Researcher: The target is a Roadblock/LAMTOR2 domain-containing protein from Desulfuromonadales.

Target sequence: MPFKHLLTPLVESGQGVSCAIIADWDGEAVDWFSLWAEMDDLKIFGAHQGILLSHFRRCLNESRFGPIEEIVIRTESVDWFVFPITTEYYLALCADSDRFSALIRQAARLCVEELRLEFEA

Starting binder: MKKKKRIRKDVTIKAKNGGEIDIRVDVVVDDDKDDDDVFDIVLLKVAQKFKDLVAEIDAKKKN

Computed backbone of the complex, before any changes:
């Protein structure tokens, strides 16, 4: 599936995003774009995010909290932003900044909406 | 001369009803563990802490 045209602007925006990946709940990458050419393990990394999201969704009663909108995983060197697209797919971004970026989140949500329309069509 | 490294993860989950859940994991592992092993350790700890927190919130509703 050729989704790179939606992923590339996120990474090339200059906001510190180094990778973007679309994956399913089984951890299989659907498409991705990364500035790190030697990061061949990006698909594995995306799969780990899917496993995490799966656990969160199983633990949450949607009537109590409502649907998950966003997961942020902050580490010492990189931040991961995970956005559910549908019940089967998610978008994950890796950013090299230790700062929050409202612009990254805004762009990601627009991308998720475009992807949601593609997957549900 | 076994070296250790500290891995810290802060996870924030946002829901549409405005709820936010913050989970912190702070672990020390052998420096010679590869990235996949470290990730699996951290992921399991995050998932377990999340499950515990959701159960705690659920228990408060049952008063």
């Amino acid at each position: 599936m050729p989704f790179k045209h939606l992923l590339t602007p996120l990474v090339e925006s200059g906001q510190g995003v180094s990778c973007a990946i679309i994956a399913d709940w089984d951890g299989e990458a659907v498409d991705w774009f990364s500035l790190w050419a030697e990061m061949d393990d990006l698909k594995i990394f995306g799969a780990h995010q899917g496993i995490l999201l799966s656990h969160f969704r199983r633990c949450l009663n949607e009537s109590r909290f409502g649907p998950i909108e966003e997961i942020v995983i902050r580490t010492e060197s990189v931040d991961w932003f995970v956005f559910p697209i549908t019940t089967e797919y998610y978008l994950a971004l890796c950013a090299d900044s230790d700062r929050f970026s409202a612009l990254i989140r805004q762009a990601a949500r627009l991308c998720v909406e475009e992807l949601r329309l593609e997957f549900e069509a | 001369m076994k070296k250790k490294k500290r891995i810290r993860k802060d996870v924030t989950i946002k829901a549409k009803n405005g709820g936010e859940i913050d989970i912190r994991v702070d672990v020390v592992v052998d420096d010679d563990k590869d990235d996949d092993d470290v990730f699996d350790i951290v992921l399991l700890k995050v998932a377990q802490k999340f499950k515990d927190l959701v159960a705690e919130i659920d228990a408060k509703k049952k008063n």

Modeller: All structures here are computed, and each mutation's effect is inferred from how a structure prediction model scores the interface, not from measurement.

Researcher: What does D10E+A47G do to the starting binder?

Modeller: Computed binding stays about level. In the binder's first strand, E10 keeps the backbone hydrogen bond D10 makes to target R74. In its helix, A47 rests against target H55, which glycine only grazes, and V46 loses target L52. The starting binder remains the reference, the best design so far.

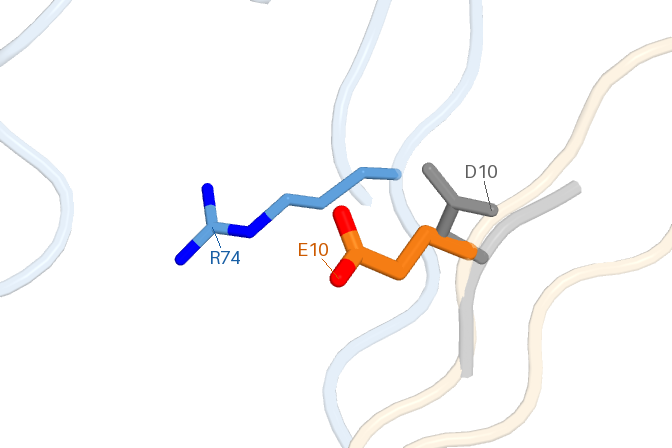
D10E beside target R74, with the old side chain gray, the new one orange and target residues blue. Each close-up shows one of several predicted models, with close polar atoms joined by dashes; the discussion ignores those that don't recur across predictions.

Researcher: And N17P, in the binder's loop?

Modeller: Predicted affinity hardly moves. N17 lies against target F65 and hydrogen bonds to its backbone, whereas proline only brushes F65 and G66. Those asparagine contacts seem dispensable.

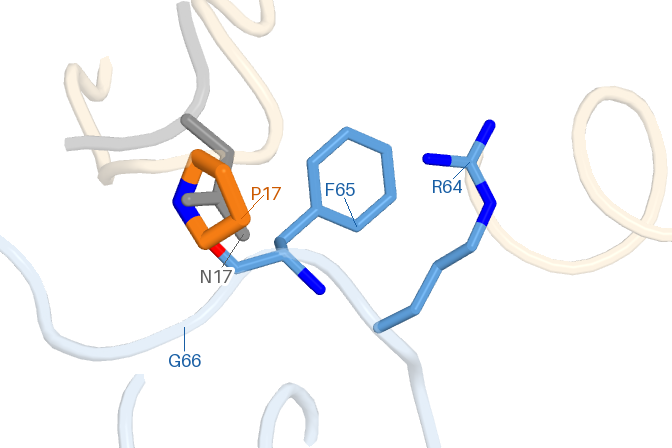
N17P with target R64, F65 and G66.

Researcher: What about D58S in the helix?

Modeller: It is level with the reference by the score. D58 forms a salt bridge with target R64, while serine loses it and just reaches target S63. The charge pair apparently contributes little.

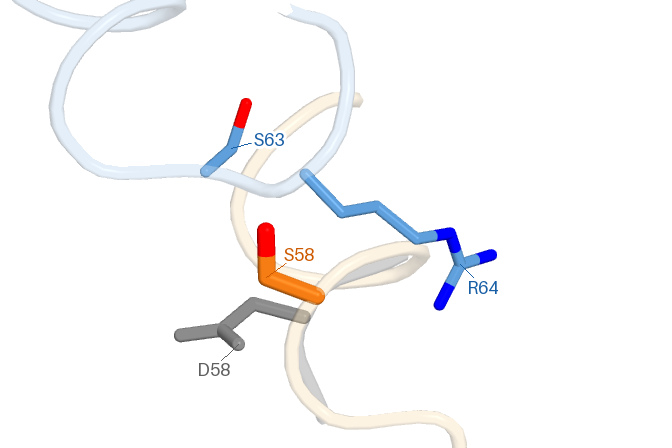
D58S with target S63 and R64.

Researcher: How does K14W+V46A fare?

Modeller: It is predicted to bind about as tightly. Tryptophan keeps the strand's backbone bonds to target E69 and E70, and lies against target R105, where K14 had put a like charge nearby. In the helix, alanine gives up valine's packing against target L52 and F56. A gain and a loss might cancel, but this pair cannot show that.

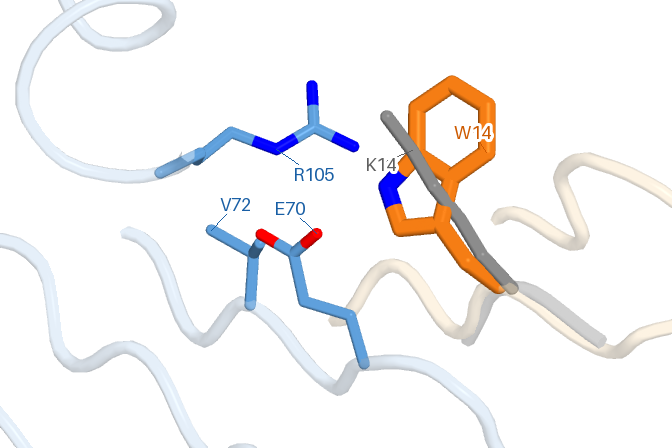
K14W with target E70, V72 and R105.

Researcher: Does reversing a strand charge with K9D matter?

Modeller: Computed binding is essentially unchanged. Both lysine and aspartate sit against target T75, so that contact seems indifferent to charge.

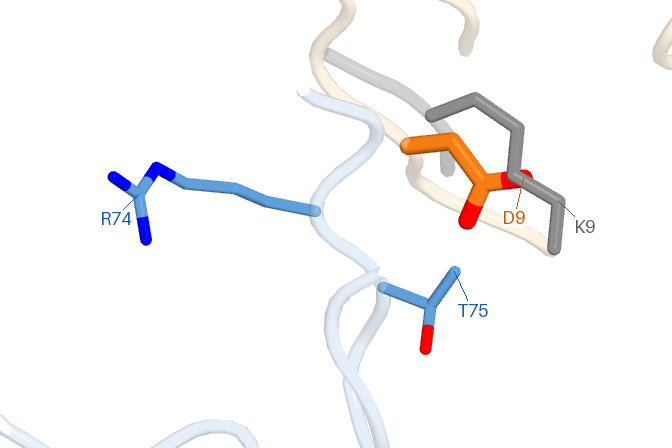
K9D with target R74 and T75.

Researcher: What happens with I13Y+I21T?

Modeller: Predicted affinity decreases, and the binder can no longer be placed reliably. In the reference, I13 on the first strand nestles among target F56, I68 and I71, and I21 on the second meets target F65. Tyrosine may crowd this hydrophobic patch, or threonine may be too small and polar. Neither can be blamed alone, and both are dropped.

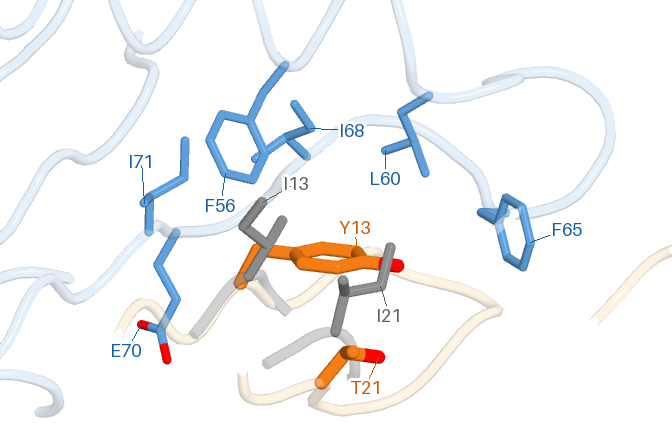
I13Y+I21T with target F56, L60, F65, I68, E70 and I71.

Researcher: And D58A?

Modeller: The score shows no real difference. Alanine loses the salt bridge to target R64 and makes no consistent target contact. As with serine, the binder appears to manage without that bridge.

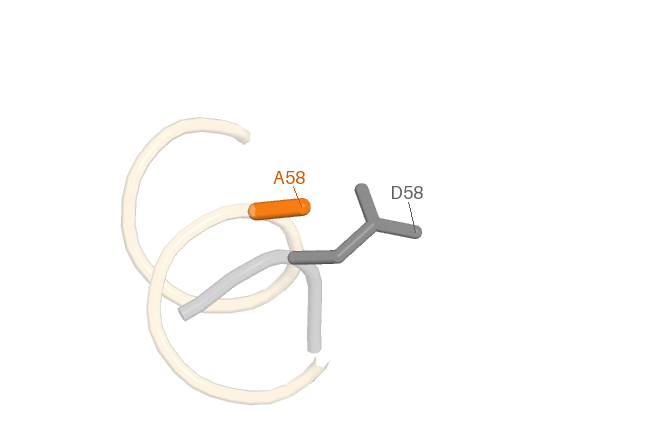
D58A, with the old binder overlaid on the new pose and no target residue near enough to draw.

Researcher: What does L43F do in the helix?

Modeller: It is predicted to boost binding. Leucine contacts target H48, I51 and L52, while phenylalanine keeps I51 and L52 and trades H48 for H55. The broad aromatic ring probably covers this largely nonpolar face of the target's helix better. This design becomes the reference.

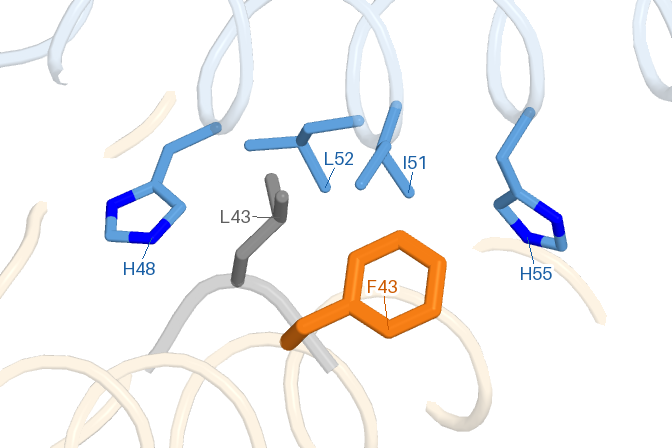
L43F with target H48, I51, L52 and H55.

Researcher: With F43 in place, what about N17D?

Modeller: Computed binding goes up sharply. Yet aspartate only skims target G66, giving up asparagine's packing and backbone bond with target F65, and binder D58 loses its bonds to target R64. The gains lie elsewhere: binder I13 now reaches target L60 and F65, and binder K9 meets target I73.

The loop may let the strand settle more snugly. Proline also loosened the F65 contact without benefit, though before L43F, so release alone is an unlikely explanation. N17D joins the reference.

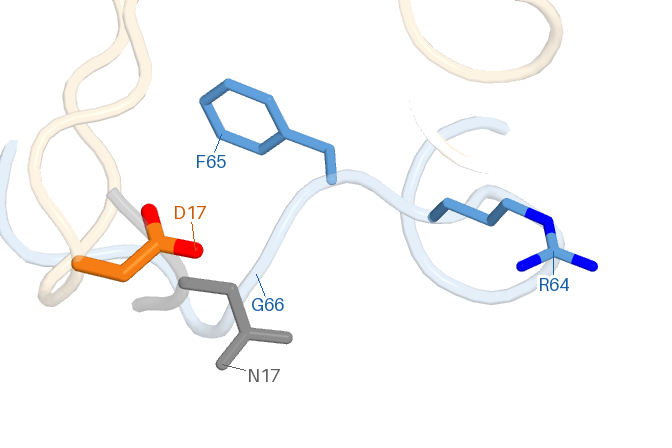
N17D with target R64, F65 and G66.

Researcher: How about A15S+G19D, on either side of that loop?

Modeller: The pair is superior by the score. Serine sits against target F65 and G66, as alanine did. G19 hardly reached F65, but aspartate leans on it and hydrogen bonds to the backbone of G66. Meanwhile, binder R8 loses a salt bridge to target E76, and I13 loses target I68. The new hydrogen bond plausibly secures the turn, though neither mutation is isolated. Both carry forward.

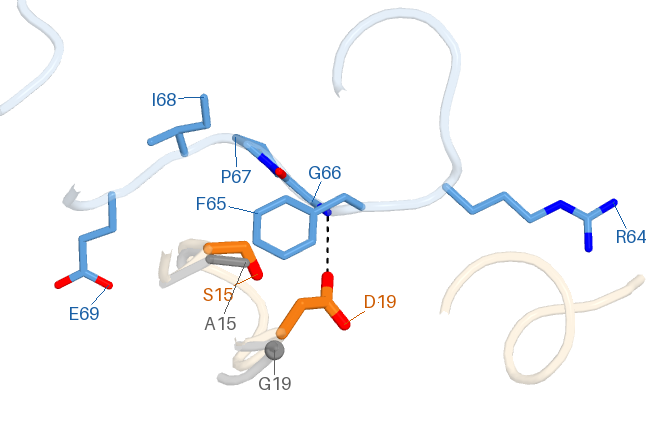
A15S+G19D with target R64, F65, G66, P67, I68 and E69.

Researcher: What does D58N do to this reference?

Modeller: Predicted affinity holds steady. Here D58 touches target S63 and R64 and hydrogen bonds to R64's backbone. Asparagine keeps that bond and the S63 contact, so the negative charge seems unnecessary.

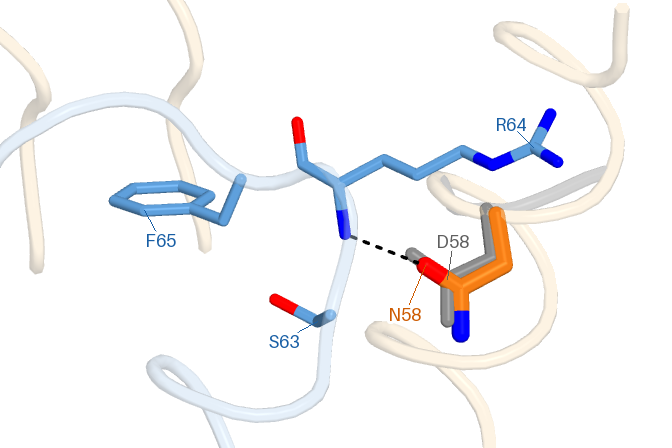
D58N with target S63, R64 and F65.

Researcher: And V11T, in the first strand?

Modeller: It is predicted to bind far more weakly. Valine contacts target F56 and I73, while threonine retains only F56. Along the binder, R8 loses its backbone bond to target E76, I13 loses target L60, and D19 loses its bond to target G66, although S15 gains one to target F65. Threonine is about valine's size, so the likely cost is a hydroxyl in a hydrophobic site. Valine stays.

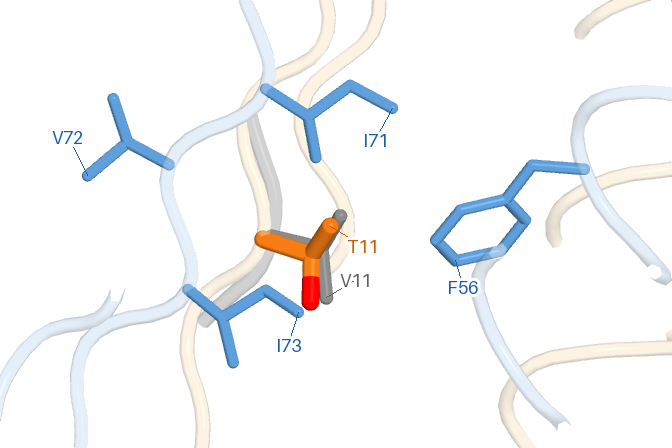
V11T with target F56, I71, V72 and I73.

Researcher: What about V11I?

Modeller: Computed binding is much the same as with valine. Isoleucine keeps both target F56 and I73, though binder K9 slips off I73. This suggests the site needs nonpolar character and tolerates a little extra bulk.

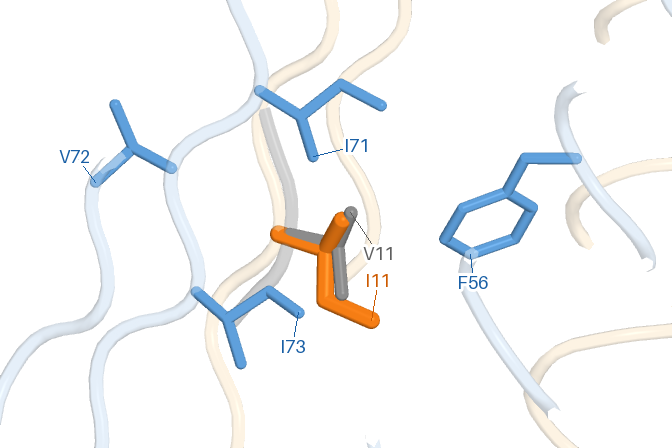
V11I with target F56, I71, V72 and I73.

Researcher: How does R8I fare, earlier in that strand?

Modeller: It is far inferior by the score, so arginine stays. R8's backbone hydrogen bonds to target E76, but isoleucine only grazes target R74, T75 and E76. Binder K9, I13 and D19 also lose their holds on target I73, L60 and G66, respectively. The strand may shift as a whole, but the contacts don't explain why replacing this side chain breaks a backbone bond.

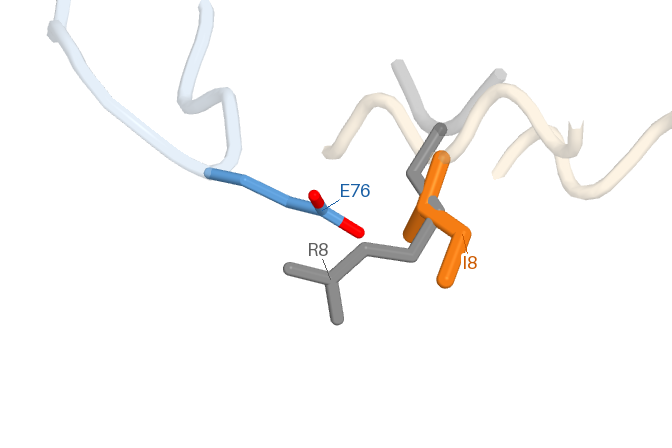
R8I with target E76.

Researcher: And I7V+D58N?

Modeller: Predicted affinity is about equal to the reference's. At the strand's edge, isoleucine and valine alike make only glancing contact with target E76. N58 again keeps target S63 and the bond to R64's backbone, so little changes at either site.

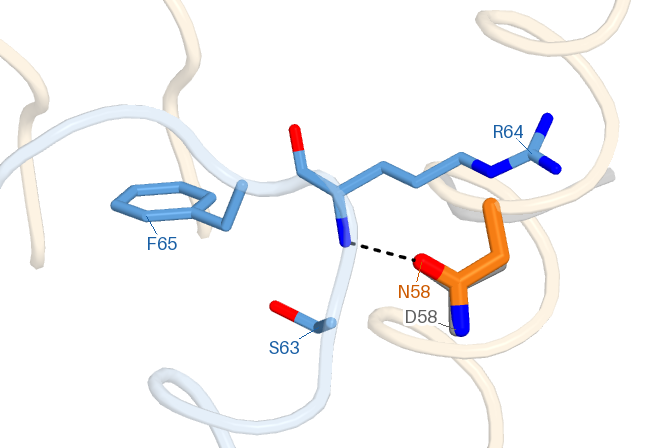
D58N with target S63, R64 and F65.

Researcher: What does F39R do in the helix?

Modeller: It leaves computed binding roughly where it was. Phenylalanine covers target H48, I51 and L52, whereas arginine lies along target A47 and H48, and binder D36 loses its hydrogen bond to H48. The contacts don't show why these losses are tolerated, though binder F43 may cover I51 and L52 well enough. The reference keeps F39.

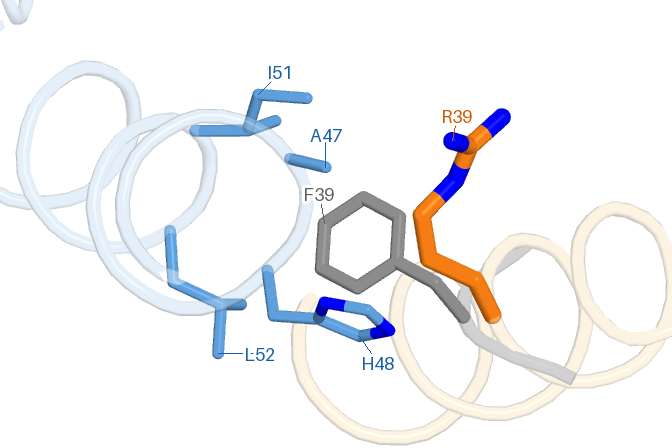
F39R with target A47, H48, I51 and L52.

Researcher: Which design is best overall?

Modeller: The one carrying A15S+N17D+G19D+L43F. It is predicted to bind far more tightly than the starting binder, with a confidently modelled interface.

Final binder: MKKKKRIRKDVTIKSKDGDEIDIRVDVVVDDDKDDDDVFDIVFLKVAQKFKDLVAEIDAKKKN

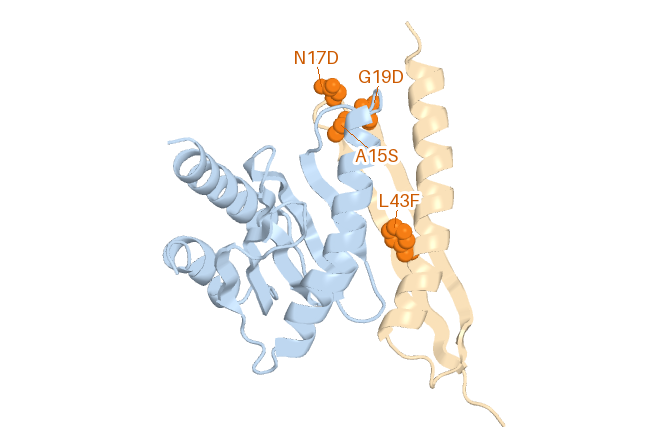
The final complex, with the target pale blue, the binder pale orange and side chains that differ from the start as orange spheres.

Researcher: What does this target want from a binder?

Modeller: The predictions favor a strand paired with the target's own, through backbone bonds from binder D10, T12, K14 and K16 to target R74, V72, E70, E69 and P67. Between them, binder positions 11 and 13 supply hydrophobic side chains for target F56, L60, F65, I71 and I73. Valine or isoleucine suits position 11, and isoleucine fits at 13.

Alongside, the binder's helix covers target I51, L52, H55 and F56, with phenylalanine favored over leucine at 43 and F50 reaching target C59 and L60. Near target F65 and G66, the predictions favor aspartate at binder position 17, and S15 together with D19.

Binder position 58 accepts several small or polar side chains, and positions 9 and 39 each tolerate a change in charge. The predictions argue against a polar threonine at 11, isoleucine in place of R8, and the combination I13Y+I21T.